# Fitting a helical minibinder to a nuclear transport factor 2 family protein

The site on this actinomycete nuclear transport factor 2 family protein poses a mixed chemical problem. Aliphatic side chains, prolines and a phenylalanine lie beside two arginines, so a binder meets both nonpolar surface and positive charge.

The target sequence is: MPDIDELARGYLASWNESDPAARRALVDALWTDDARYADPIVSADGRQAIEDVMATAQRRFPGLVYRPAGKVDAHRHAARLTWELAPPGGPAVIIGLAVLITARDRLHRVYGFLDPVPVPVPVPVALPVGVSTAVPATAPATVPTGTLHQELNVDP

The starting binder, 63 residues forming two helices, is: MSEREREREREERKRILRALIKRLEKEMKELKSSPDSGSPSSQYEYRIAEKLYDYIKPALEQV

Here is the predicted structure of the unmutated complex.
């Protein structure tokens, strides 16, 4: 029986499978027949629609592959998978997160999130400054550097 | 990673993002000008391409 790590690997493999018959076979093996996929761009109900989303993604991102970007974090029937879309061996251009929910040892619900590629605020380029620079790498998100309580104050 | 390596990666990302943007612009233009541009299917595909364009375009400005 596939464990959650095997399902996560198979999940990414299905997005990378360019042969339509092989991709559909992966979807049939990995997803429940009533599975749903949703992300901020598209949603799909059932295996055929899910496979169609993958086919469209390949058409839109030629030459890019999905690869894991960290460990799978899982408990019981739920997992969190971070992934990158990138040329093989190249830098990530899109980063995403998928929440994988299983039922009957298959993917039952998947919710995707896309994160902008984190552009670190450029470390203020050490322009050739002849003096020590106390240039912050980023403006702190918290203009005040007070206690964490103040910076974590979440308005109800 | 050295500063030169970071710069090469940034340039590579920039090239990839430009190519994606160009593909999306072409797709949106073709969908808009196609004979079935008013159909629900064509409008849906345009909306999806537009959402993806809106996601990617700002990333290019930051690379």
């Amino acid at each position: 029986m596939p464990d959650i790590d095997e399902l996560a690997r198979g999940y990414l493999a299905s997005w990378n499978e360019s042969d339509p018959a092989a991709r559909r076979a992966l979807v049939d093996a990995l997803w429940t027949d009533d599975a749903r996929y949703a992300d901020p761009i598209v949603s799909a109900d059932g295996r055929q629609a899910i496979e169609d989303v993958m086919a469209t993604a390949q058409r839109r991102f030629p030459g890019l592959v999905y690869r894991p970007a960290g460990k799978v974090d899982a408990h019981r029937h739920a997992a969190r998978l971070t992934w990158e879309l990138a040329p093989p061996g190249g830098p990530a251009v899109i980063i995403g997160l998928a929440v994988l929910i299983t039922a009957r040892d298959r993917l039952h619900r998947v919710y995707g999130f896309l994160d902008p590629v984190p552009v670190p605020v450029p470390v203020p380029v050490a322009l050739p400054v002849g003096v020590s620079t106390a240039v912050p790498a980023t403006a702190p998100a918290t203009v005040p550097t007070g206690t964490l309580h103040q910076e974590l104050n979440v308005d109800p | 990673m050295s500063e030169r390596e970071r710069e090469r990666e940034r340039e590579e990302r920039k090239r990839i993002l430009r190519a994606l943007i160009k593909r999306l612009e072409k797709e949106m233009k073709e969908l808009k000008s196609s004979p079935d541009s008013g159909s629900p299917s064509s409008q849906y595909e345009y909306r999806i391409a537009e959402k993806l364009y809106d996601y990617i375009k700002p990333a290019l400005e930051q690379v």

Structures and binding outcomes alike are computational estimates, and none has been measured. Each mutant is made from the best design so far and compared with it. Edited residues always belong to the binder.

## 1. E12W+K51I

Glu12, in the first helix, rests on target Pro91, and Lys51, in the second, on target Ile41. Probably, E12W+K51I leaves the binder holding the target far less tightly. Ile51 keeps its partner and Trp12 spreads over the target's Pro87–Pro91 loop, but the binder shifts and its Ile16 loses target Leu64. The added bulk may displace existing packing.

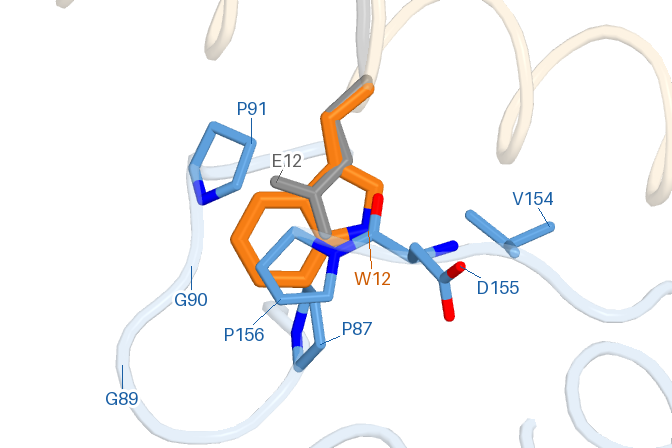
E12W near target Pro87, Pro91 and Val154, with the old binder laid onto the new pose, the old side chain gray, the new orange and target residues blue. Each close-up shows one of several predicted models, with close polar atoms joined by dashes; the description keeps to bonds found in a majority of the models.

## 2. E45Y+I56W

Glu45 forms a salt bridge with target Arg60, while Ile56 contacts target Ile94. When E45Y+I56W is applied, binding should weaken greatly. No reliable complex emerges, perhaps because a charge pair is lost or tryptophan crowds the interface.

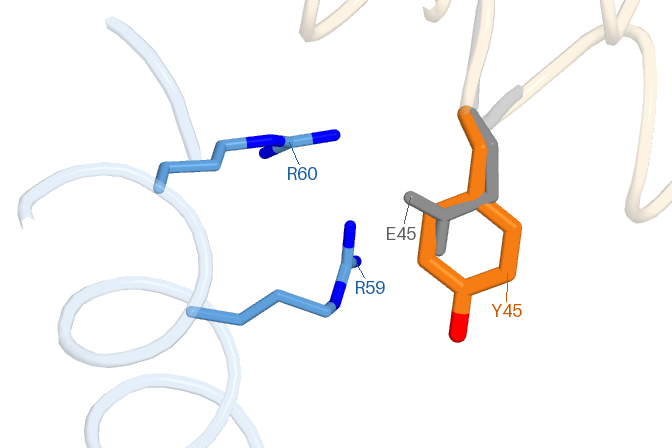
E45Y laid onto the earlier pose, beside target Arg59 and Arg60.

## 3. R13E+K51E

Arg13 lies against target Pro91 and Val93, and Lys51 against target Ile41. If R13E+K51E is made, binding is likely to be much poorer. The binder's placement becomes uncertain. Glutamate reverses both charges and offers less hydrocarbon, which may suit these nonpolar partners badly.

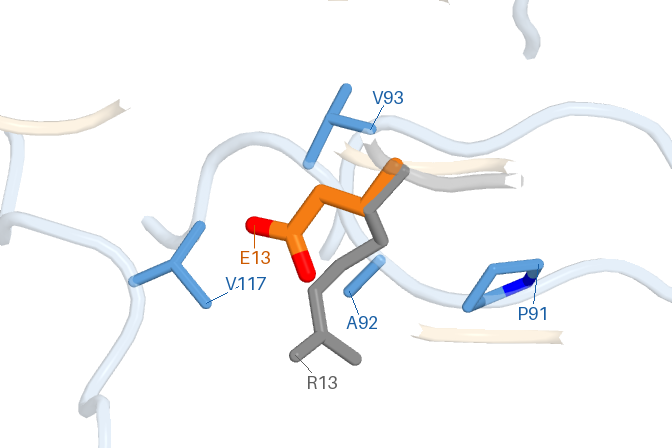
R13E laid onto the earlier pose, near target Pro91, Ala92 and Val93.

## 4. E9K+R23N

Glu9 and Arg23 touch target Pro91 and Pro62, respectively. E9K+R23N probably leaves binding about as tight, and the edits are not kept. Lys9 still meets Pro91, whereas Asn23 has no lasting partner, suggesting some tolerance at these positions.

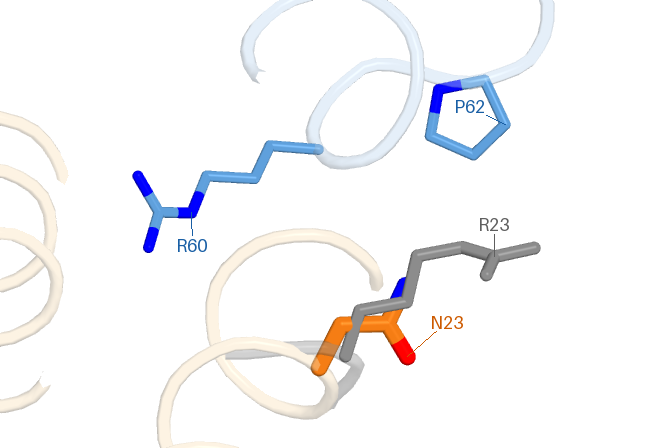
R23N beside target Arg60 and Pro62.

## 5. I16Y+K51V

Ile16 sits among target Leu64, Pro87 and Val93, while Lys51 meets target Ile41. With I16Y+K51V applied, binding should weaken sharply. No convincing arrangement is found. Tyrosine may be too large for that cluster, although the shortened side chain at 51 could contribute.

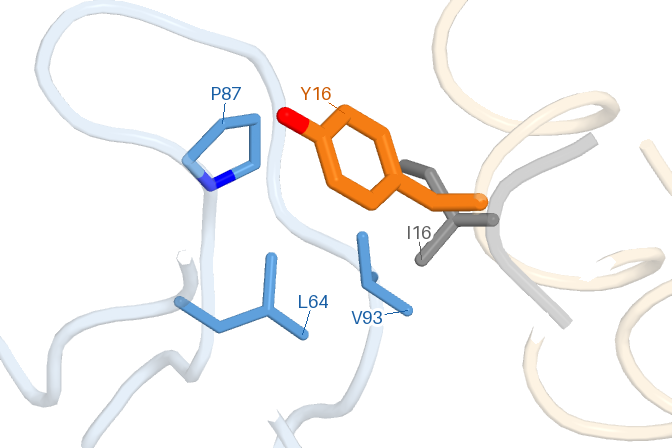
I16Y among target Leu64, Pro87 and Val93.

## 6. L20F+Y44M

Leu20 contacts target Phe61, and Tyr44 grazes target Val42 and Ser43. If L20F+Y44M is made, binding is likely to be poorer. Phe20 retains Phe61, but Met44 makes no stable contact. Despite gains elsewhere, binder Ile16 loses target Leu64, and binder Tyr55 its hydrogen bond to the target's Asp115 backbone. The larger ring at 20 may disturb neighbouring packing.

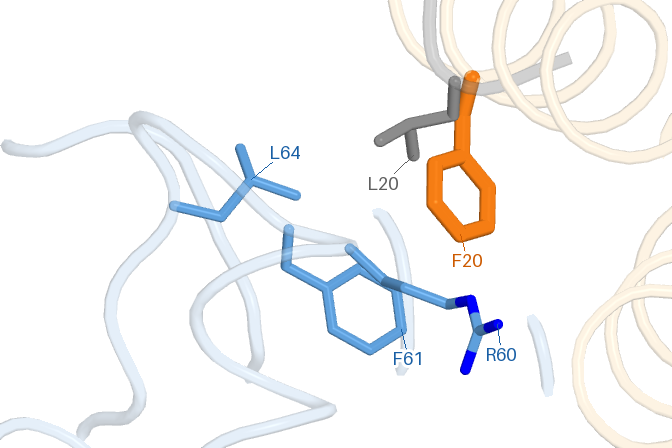
L20F beside target Arg60, Phe61 and Leu64.

## 7. E12R+E27P

Glu12 touches target Pro91, and Glu27 pairs with target Arg60. Probably, E12R+E27P leaves the binder far more loosely bound. The complex cannot be modelled with confidence. Proline, lacking a backbone amide hydrogen, plausibly disrupts the first helix, though its effect is not isolated.

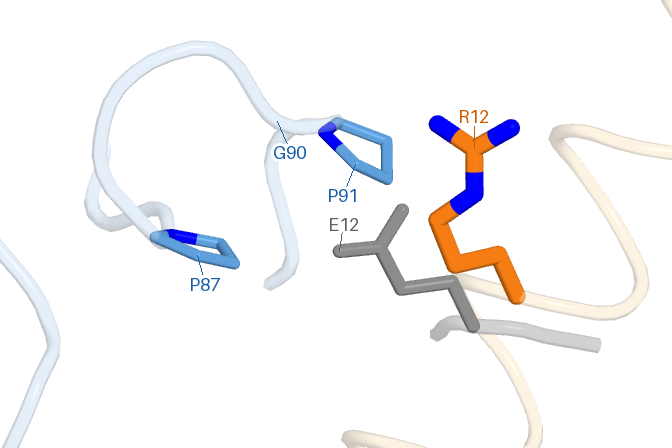
E12R near target Pro87, Gly90 and Pro91.

## 8. E27A+L52V

Glu27 bridges to target Arg60, while Leu52 rests on target Phe61. When E27A+L52V is applied, binding should weaken. Ala27 scarcely reaches Arg60, and Val52 meets target Ile41 and Phe61 in a shifted pose, with binder Tyr55 losing its hydrogen bond. The binder may be resettling around the shorter side chains.

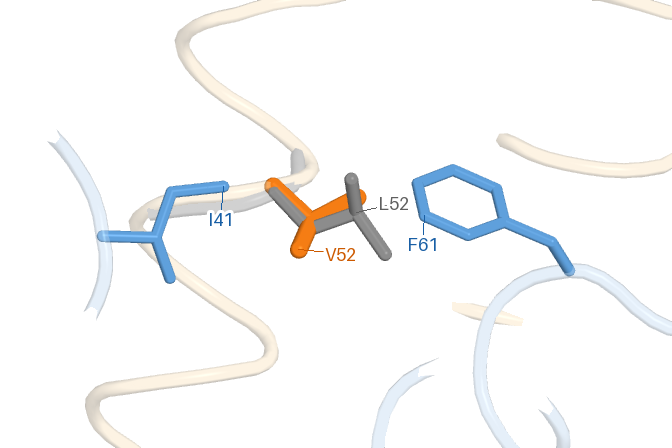
L52V beside target Ile41 and Phe61, with the old binder laid onto the new pose.

## 9. E12R+I16Q

Glu12 contacts target Pro91, and Ile16 target Leu64, Pro87 and Val93. If E12R+I16Q is made, much poorer binding is likely. The binder moves, Arg12 only brushes Pro91, and Gln16 loses Leu64. A polar amide is presumably a poor substitute in this hydrophobic cluster.

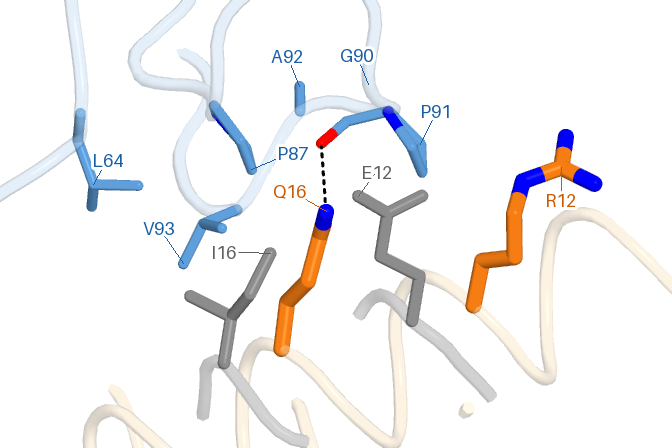
I16Q+E12R near target Leu64, Pro87, Pro91 and Val93.

## 10. E27R+I56L

Glu27 pairs with target Arg60, and Ile56 lies on target Ile94. E27R+I56L probably leaves binding roughly as tight, and is not retained. Leu56 preserves the packing, Arg27 finds no steady partner, and binder Arg13 gains target Ala92. The salt bridge thus seems dispensable here, unless the other changes compensate.

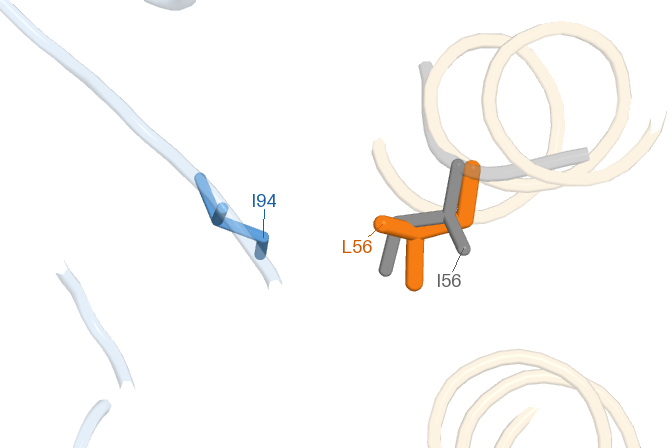
I56L beside target Ile94, with the old binder laid onto the new pose.

## 11. E45Y+L52G

Glu45 and Leu52 engage target Arg60 and Phe61, respectively. When E45Y+L52G is applied, binding should weaken severely. No dependable binding mode appears. Glycine removes a hydrophobic side chain and may loosen the helix, while tyrosine forfeits a charge pair.

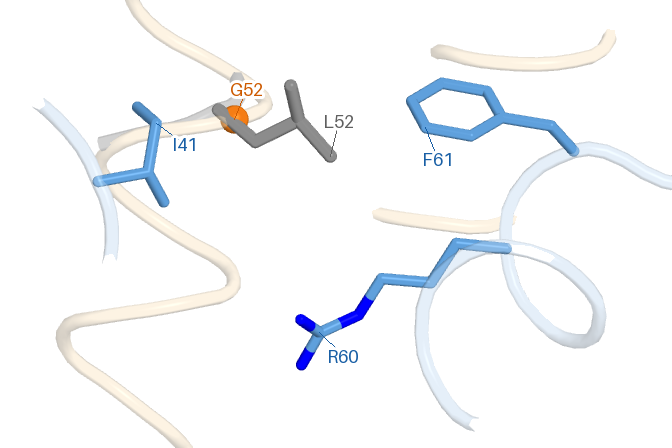
L52G laid onto the earlier pose, near target Ile41, Arg60 and Phe61.

## 12. E27K+I56K

Glu27 complements target Arg60, and Ile56 covers target Ile94. If E27K+I56K is made, binding is likely to be far poorer. The binder's position is unresolved. Since mutant 10 tolerates a positive charge at 27, the likelier cause is lysine against nonpolar Ile94.

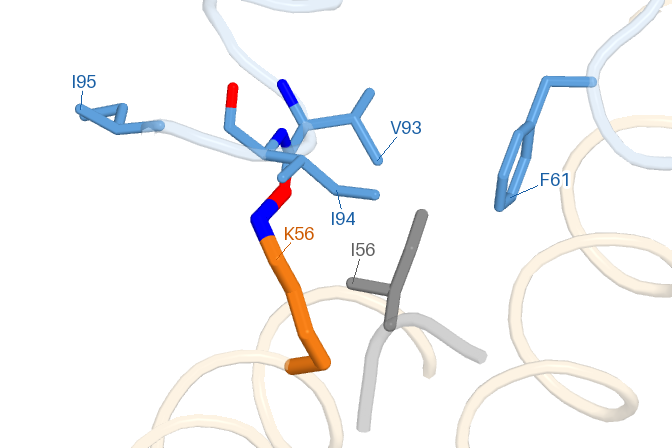
I56K near target Phe61, Val93, Ile94 and Ile95.

## 13. G38Q+I48E

Gly38, in the binder's loop, has no regular target contact, while Ile48 touches target Ile41 and Val42. Probably, G38Q+I48E leaves the binder holding more tightly, and this becomes the best design so far. Glu48 keeps Val42 and adds a salt bridge to target Arg60, while Gln38 remains unengaged. The new charge pair is a plausible explanation, but the edits are not tested separately.

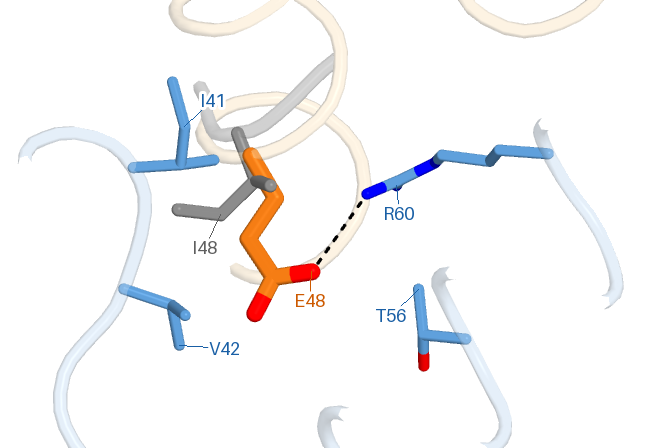
I48E beside target Ile41, Val42 and Arg60.

## 14. E12N+Y55E

In the updated design, Glu12 meets target Pro91, and Tyr55 target Leu114 and Pro116. When E12N+Y55E is applied, binding should weaken greatly. No trustworthy pose results, possibly because a carboxylate cannot replace an aromatic ring on nonpolar surface.

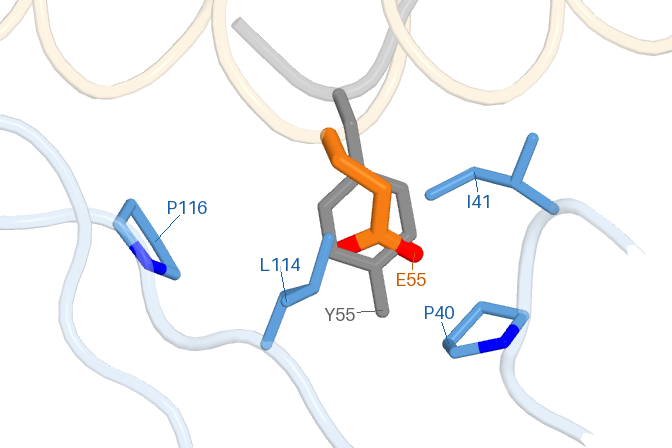
Y55E among target Pro40, Ile41, Leu114 and Pro116.

## 15. R23K+E27Q

Arg23 rests on target Pro62, and Glu27 now pairs with target Arg59 and Arg60. If R23K+E27Q is made, binding is likely to be poorer. Lys23 and Gln27 only skim Pro62 and Arg60, respectively. The charge at 27 may matter more once it engages both arginines.

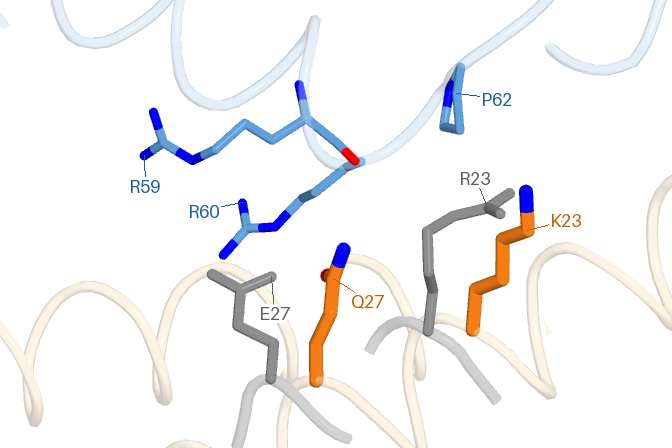
R23K+E27Q beside target Arg59, Arg60 and Pro62.

## 16. E12V+A59L

Glu12 lies on target Pro91, while Ala59 just reaches target Pro116. E12V+A59L probably tightens binding, and both edits join the best design so far. Val12 keeps Pro91, Leu59 lightly touches target Val93 and Ile94, and binder Arg13 moves from target Pro91 to Val93. Better nonpolar matching may help, though these modest contact changes do not clearly explain the gain.

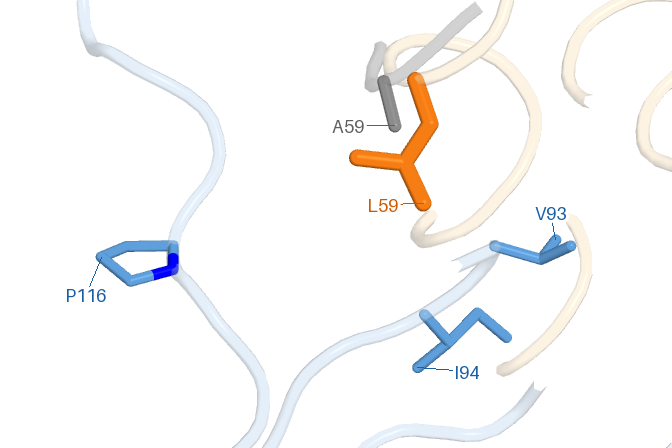
A59L near target Val93, Ile94 and Pro116.

## 17. V12I+L52S

Val12 contacts target Pro91, and Leu52 spans target Ile41 and Phe61. With V12I+L52S applied, binding should weaken sharply. Ile12 holds its contact, but Ser52 loses Phe61, the pose changes, and binder Tyr55 leaves target Ile94. Serine seems too small and polar for this patch.

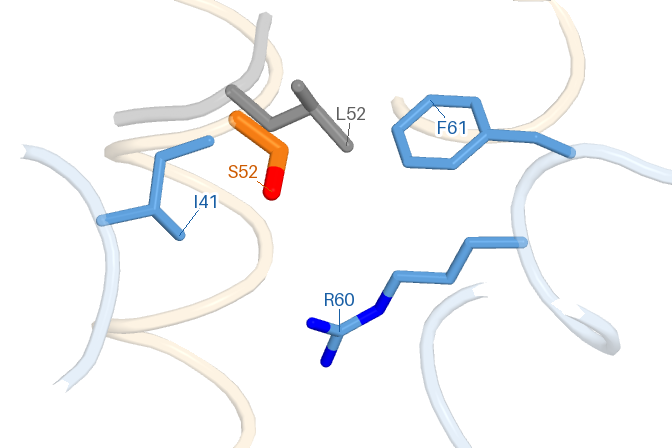
L52S near target Ile41, Arg60 and Phe61.

## 18. L17P+L20F

Leu17 and Leu20 lie against target Val93 and Phe61, respectively. If L17P+L20F is made, binding is likely to be much poorer. The prediction settles on no clear complex. A mid-helix proline may distort the first helix, and Phe20 may add crowding.

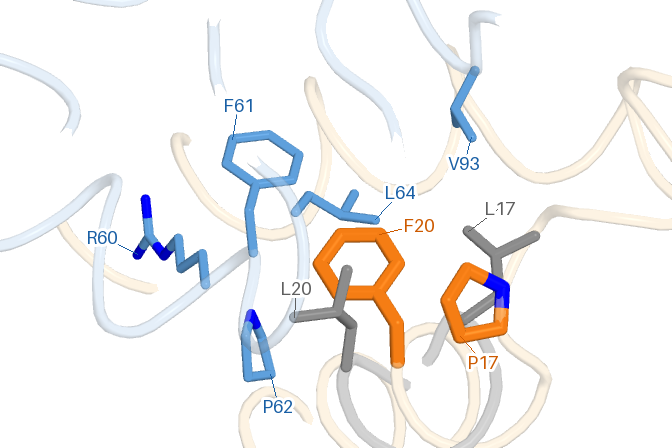
L20F+L17P near target Phe61, Leu64 and Val93.

## 19. V12A+L52D

Val12 touches target Pro91, and Leu52 target Ile41 and Phe61. Probably, V12A+L52D leaves the binder far less tightly bound. No credible interface is obtained. Burying aspartate against hydrophobic residues is presumably costly, and alanine offers less packing surface.

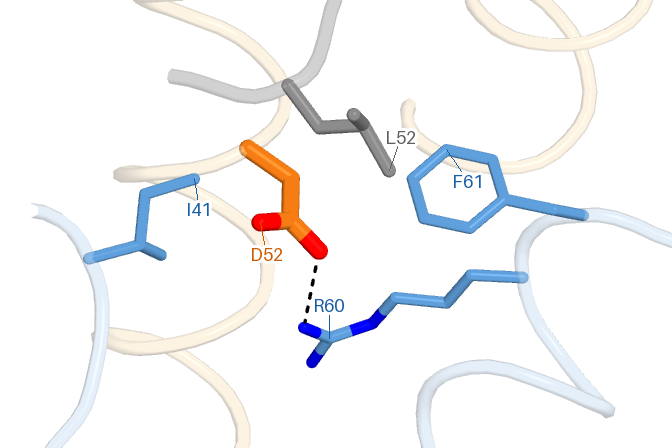
L52D near target Ile41, Arg60 and Phe61.

## What the target asks of a binder

The best design overall is mutant 16, which carries E12V+G38Q+I48E+A59L. It is predicted to bind far better than the start, through a confidently modelled interface.

Its sequence is: MSEREREREREVRKRILRALIKRLEKEMKELKSSPDSQSPSSQYEYREAEKLYDYIKPLLEQV

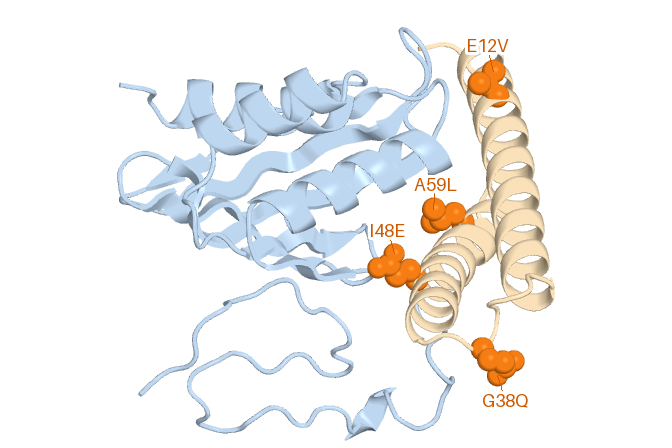
The final complex, with the target pale blue, the binder pale orange and side chains that differ from the start as orange spheres.

The predictions favor a hydrophobic core of moderately sized side chains. Binder Ile16 fits target Leu64, Pro87 and Val93, and binder Leu17 adds to the Val93 contact. Binder Leu20 and Leu52 cover target Phe61, with binder Leu52 and Lys51 also meeting target Ile41. Binder Tyr55 lies on target Ile94 and Leu114, and either isoleucine or leucine at binder position 56 suits Ile94.

Around this core, they favor glutamates at binder positions 27 and 48 facing the target's arginines, while binder Arg13 and Arg23 donate hydrogen bonds to its backbone. Nonpolar Val12 and Leu59 on the binder are favored as a pair.

The predictions disfavor mutants that put charged, polar, undersized or bulkier residues in the core, or proline in the first helix. Because every mutant combines two edits, each single-position preference remains an inference.